User: The target is an extracellular zinc metalloproteinase from Lactiplantibacillus.

Target sequence: MTYVIQTKSTYYRKVYKQAIKTWNATGKFKFVAGSSKHHQVVLTTSTNTSQRGGEVAGNTTSYSNRAGYYTSAKVKLLTKNLQRNHYSETQRCKVAEHELGHVIGLNHSTNSHSVMLSTNRYNGITKADKNAVHQRYTTKVGKGTLN

Starting minibinder: GIDVPILRLIERIEAANDALSDARERLEDAGEDEAAERLSRRYWPRIARALADAQAALGRVPGYEVVRDDI

All structures and shifts in binding here are computed predictions, unconfirmed by measurement.

With the starting binder as the reference, predict the outcome of its Glu14→Leu change on complex formation.

Reply: Complex formation is predicted to be strongly disfavoured. Glu14, in the binder's first helix, forms salt bridges with target Lys74 and Lys76. Leucine cannot pair with those positive charges, which probably explains the loss, though the variant has no reliable pose to inspect.

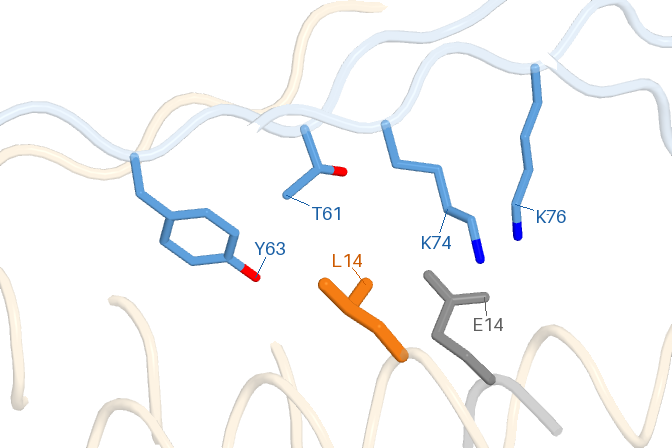
Glu14→Leu near target Tyr63, Lys74 and Lys76, with the old side chain gray, the new one orange and target residues blue. Dashes in these pictures mark polar contacts in a single prediction; the discussion ignores those that don't recur across predictions.

User: True or false: Leu20→Ile + Gly63→Asn makes the binder weaker.

Reply: True, it is predicted to become much weaker. Binder Leu20, in the first helix, rests against target Asn48, while the binder's loop residue Gly63 grazes target Ser64, Asn65 and Arg66. Isoleucine may suit the helix less well, or the loop may need glycine's flexibility. The new contacts are uncertain, and neither change is isolated.

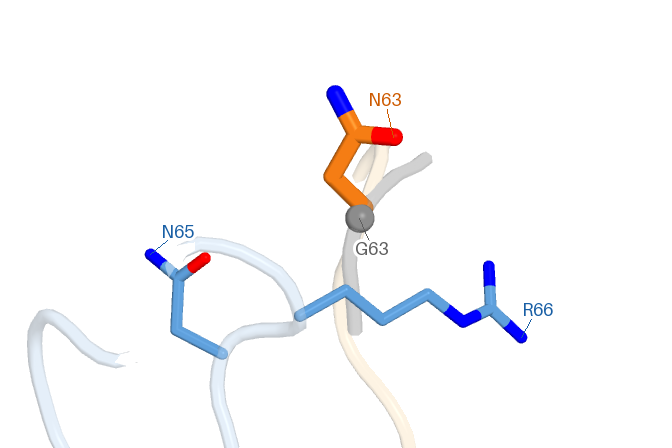
Gly63→Asn beside target Asn65 and Arg66.

User: If we swap in Tyr64→His + Val67→Ser, does the binder hold on any differently?

Reply: Yes, it is predicted to lose much of its hold. Both positions lie in the binder's strand, where Tyr64 lies against target Ser64 and Asn65, and Val67 pairs its backbone with target Ser62. No dependable pose emerges. Histidine offers less packing surface and serine favours strands less than valine, so either could contribute.

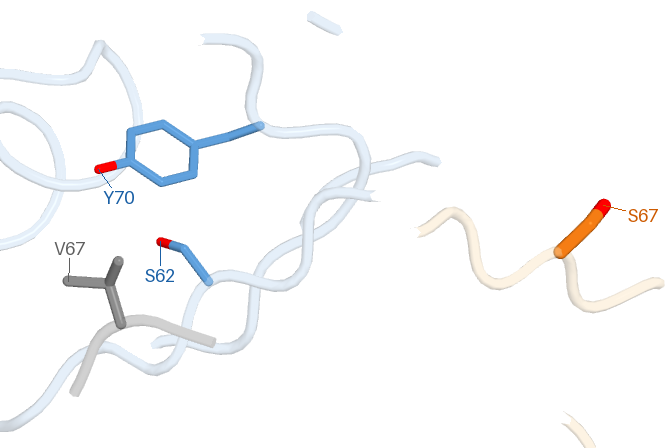
Val67→Ser laid onto the reference pose, with target Ser62 and Tyr70.

User: Predict the outcome of Asp70→Trp on complex formation.

Reply: Complex formation is predicted to be disfavoured. Asp70, near the end of the binder's strand, sits against target Val56. Tryptophan cannot be placed with confidence, but its bulk or the loss of negative charge may be responsible.

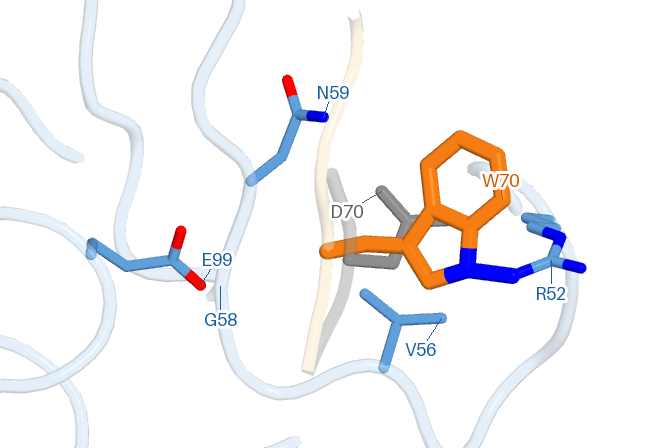
Asp70→Trp among target Arg52, Val56, Asn59 and Glu99.

User: True or false: Asp70→Tyr weakens binding.

Reply: True, predicted binding is weaker. Whether tyrosine keeps the aspartate's contact with target Val56 is unresolved. Since both aromatic replacements do worse, this position seems to prefer a small or acidic side chain.

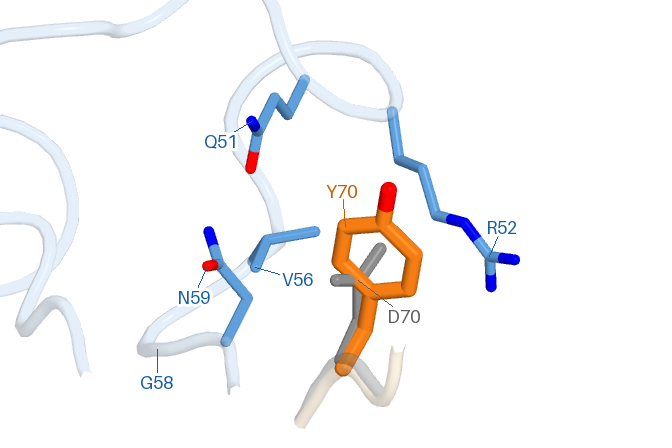
Asp70→Tyr near target Gln51, Arg52, Val56 and Asn59.

User: With Ile10→Phe + Asp70→His, does the binder hold on any differently?

Reply: Yes, its modelled hold is far poorer. In the reference, Ile10 of the binder's first helix meets target Tyr63, and binder Asp70 meets target Val56. Phenylalanine might crowd the tyrosine, while histidine again replaces an acid with a ring. With no trustworthy pose and both changes made together, the cause stays open.

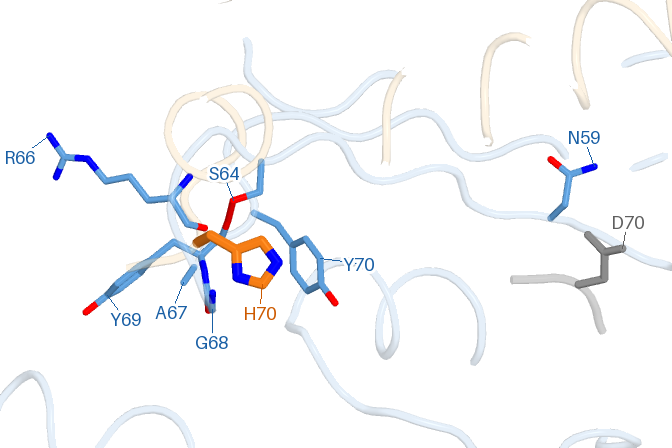
Asp70→His laid onto the reference pose, with target Asn59, Ser64, Arg66 and Tyr70 drawn.

User: What does Arg68→Leu do to complex formation?

Reply: It is predicted to disfavour it. Arg68, in the binder's strand, only brushes target Thr60 and Thr61, and leucine's placement is uncertain. These contacts do not explain the decline.

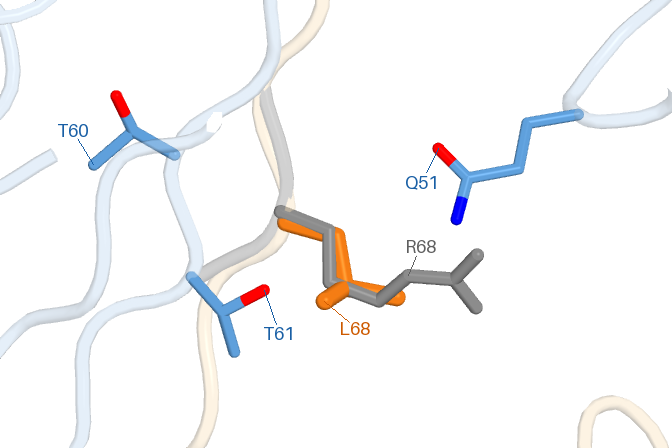
Arg68→Leu beside target Gln51, Thr60 and Thr61.

User: True or false: Glu14→Lys + Ala48→Gly gives a weaker binder.

Reply: True, binding is expected to be far weaker. Binder Glu14 pairs with target Lys74 and Lys76, so a lysine would plausibly turn attraction into repulsion. Ala48, in the binder's second helix, touches target Gln51, and glycine removes that side chain and may loosen the helix. Neither explanation can be checked without a reliable pose.

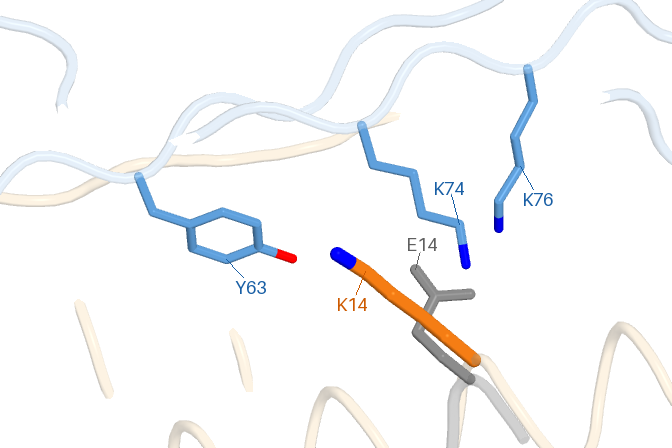
Glu14→Lys laid onto the reference pose, near target Tyr63, Lys74 and Lys76.

User: If we swap in Arg68→Tyr, does the hold change?

Reply: Yes, it is predicted to fall sharply. The variant has no well-defined bound arrangement, and the arginine's light contact with target Thr60 and Thr61 again offers little explanation. Leucine and tyrosine both remove a positive charge, which may matter within the binder itself. The starting design remains the reference.

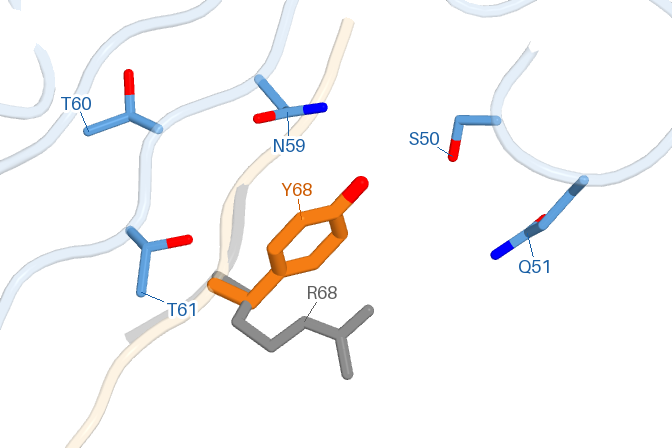
Arg68→Tyr near target Gln51, Asn59, Thr60 and Thr61.

User: Predict the outcome of Asn17→Ser + Ala48→Asp on complex formation.

Reply: Complex formation is predicted to be strongly favoured, and this design becomes the reference. Asn17, in the binder's first helix, hydrogen-bonds to target Asn48, whereas serine gives that up and only skims target Lys76. On the binder's second helix, Asp48 keeps alanine's contact with target Gln51 and adds hydrogen bonds to target Asn48 and Ser50.

Elsewhere, binder Arg24 gains a hydrogen bond to target Thr49, and binder Trp44 and Ile71 gain packing against target Thr47 and Thr119, respectively. Binder Leu20 leaves target Asn48, and binder Trp44 loses its bond to the backbone of target Thr49. Aspartate may suit this polar target loop, with serine making room, but neither change can be credited alone.

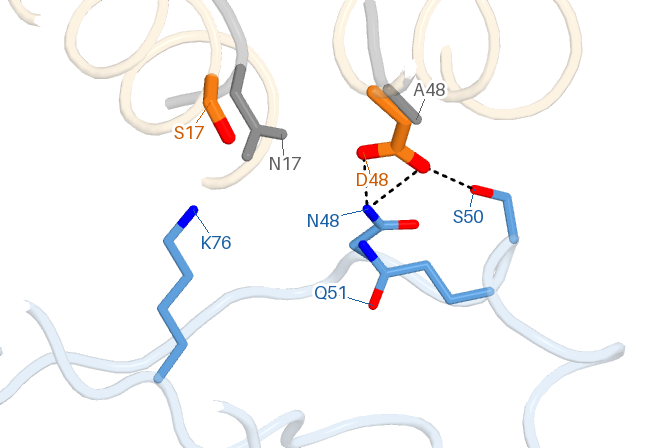
Asn17→Ser + Ala48→Asp with target Asn48, Ser50, Gln51 and Lys76.

User: True or false: Ile10→Val + Glu14→Leu weakens this new reference.

Reply: True, predicted binding is much weaker. Valine shortens the side chain that reaches target Tyr63, and leucine removes the charge that pairs with target Lys74 and Lys76. The new contacts are unresolved, but Glu14→Leu alone is very damaging in the starting design and may be sufficient here.

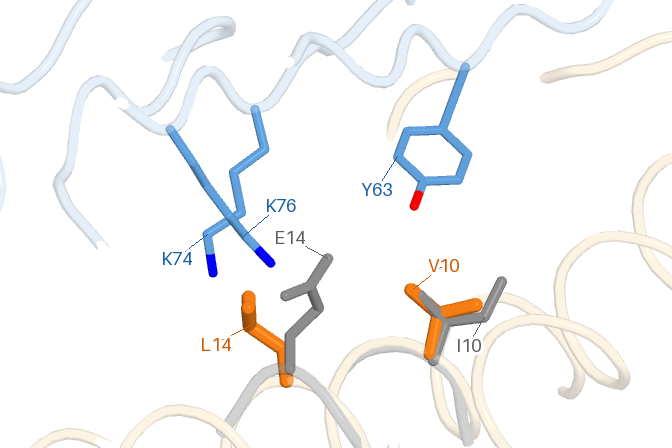
Ile10→Val + Glu14→Leu laid onto the reference pose, by target Tyr63, Lys74 and Lys76.

User: Does the Ser21→Glu variant hold onto the target any differently?

Reply: Yes, it is predicted to lose hold. Ser21, in the binder's first helix, hydrogen-bonds to the side chain and backbone of target Thr47. Glutamate keeps these bonds and also reaches target Ser46. However, binder Arg24 trades its bonds to target Thr49 and the Thr47 backbone for the Thr47 side chain, and approaches the like charge of target Lys80. Binder Ile10 also loses target Tyr63. The longer side chain seems to gain locally at the expense of the rest of the helix.

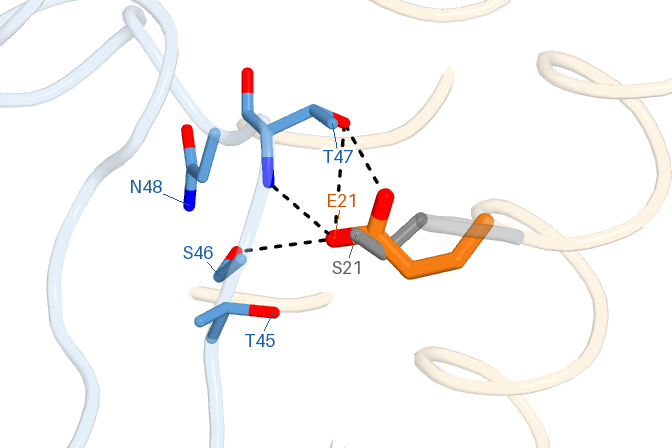
Ser21→Glu beside target Thr45, Ser46, Thr47 and Asn48.

User: Predict how Val67→Asp affects complex formation.

Reply: Complex formation is predicted to be strongly disfavoured. Binder Val67 bonds backbone to backbone with target Ser62, and the variant yields no credible pose. Even backbone pairing depends on side chains: valine favours an extended strand, while aspartate does so poorly. That reading also fits the earlier design containing Val67→Ser.

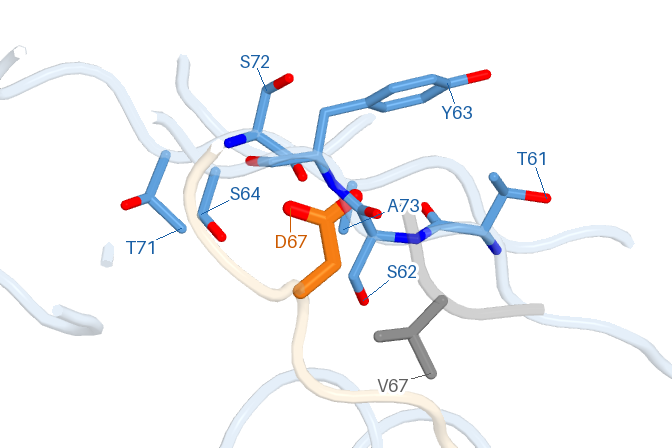
Val67→Asp laid onto the reference pose, along target Thr61, Ser62, Tyr63 and Ser64.

User: True or false: Asp18→Tyr makes the binder weaker.

Reply: False; its predicted binding barely shifts. Asp18, in the binder's first helix, forms a salt bridge with target Lys74, whereas tyrosine leans on target Gln6. Binder Arg24 also loses its bond to target Thr49 and settles against the positively charged target Lys80. New packing may offset the polar losses. The change is not carried forward.

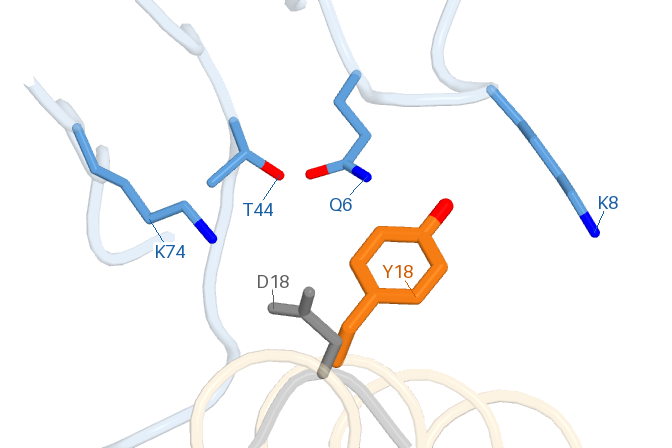
Asp18→Tyr among target Gln6, Lys8, Thr44 and Lys74.

User: If we swap in Trp44→His + Asp69→Tyr, is the hold any different?

Reply: Not really; it is predicted to be about the same. In the binder's second helix, Trp44 contacts target Thr47 and Asn48, and histidine keeps only the latter, while binder Pro45 now meets target Ser50. In the binder's strand, Tyr69 preserves aspartate's backbone pairing with target Thr60 and packing against target His102, adding a hydrogen bond to target Asn107. The changes may each be neutral or may cancel. The reference stands.

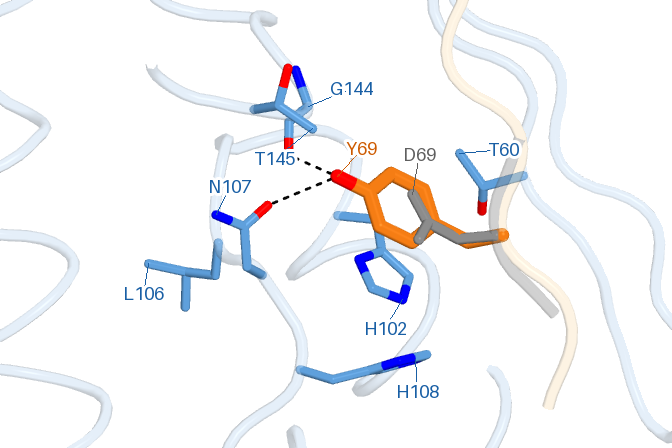
Asp69→Tyr near target Thr60, His102, Asn107 and His108.

User: Predict the outcome of Tyr64→Trp on complex formation.

Reply: Complex formation is predicted to be favoured, and this design becomes the reference. Binder Tyr64 touches and hydrogen-bonds to target Asn65. Tryptophan gives up the bond but spreads across target Ser64, Asn65 and Tyr70, while binder Gln55 gains packing against target Tyr63. The broader ring probably covers this patch better, consistent with the poor result of the paired design carrying the smaller histidine.

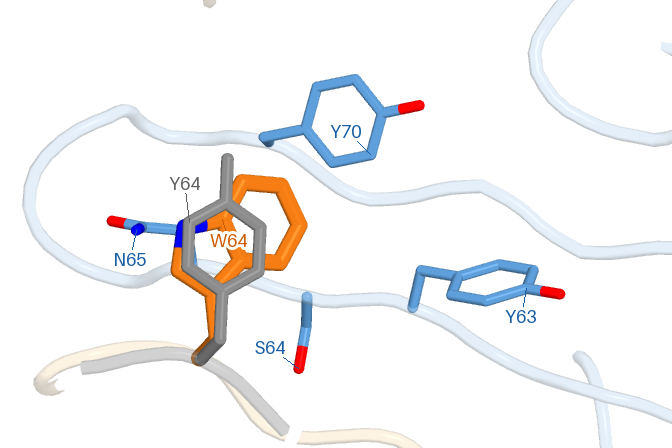
Tyr64→Trp with target Tyr63, Ser64, Asn65 and Tyr70.

User: Which design ranks best, and what does this target want from a binder?

Reply: The best carries Asn17→Ser + Ala48→Asp + Tyr64→Trp. Its interface is confidently modelled, and it is predicted to bind far better than the start.

Its sequence: GIDVPILRLIERIEAASDALSDARERLEDAGEDEAAERLSRRYWPRIDRALADAQAALGRVPGWEVVRDDI

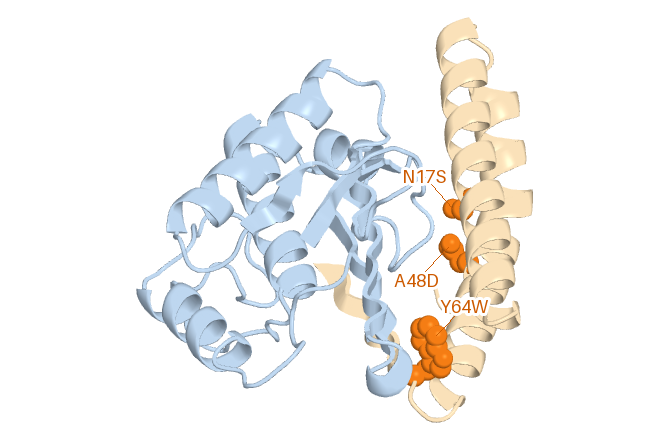
The whole complex, with the target pale blue, the binder pale orange and side chains differing from the start as orange spheres.

The predictions favour a binder strand whose Glu65, Val67, Asp69 and Ile71 pair their backbones with the target's strand from Ala57 to Ser64. That binder strand does best with a broad aromatic at 64, a strand-forming residue at 67, arginine at 68 and aspartate at 70, which in the best design forms a salt bridge with target Arg52.

On the binder's helices, they favour an acid at 14 facing target Lys74 and Lys76, a small hydrogen-bonding residue at 21 against target Thr47, and Ser17 together with Asp48, the latter bonding to target Asn48. Binder Ile10, Leu58 and Val66 supply nonpolar packing around target Tyr63.

Binder position 18 tolerates tyrosine, and Trp44→His + Asp69→Tyr is tolerated as a pair. The predictions argue against removing the binder's charge at 14 or 68, or placing glutamate at 21, aspartate at 67 or an aromatic ring at 70.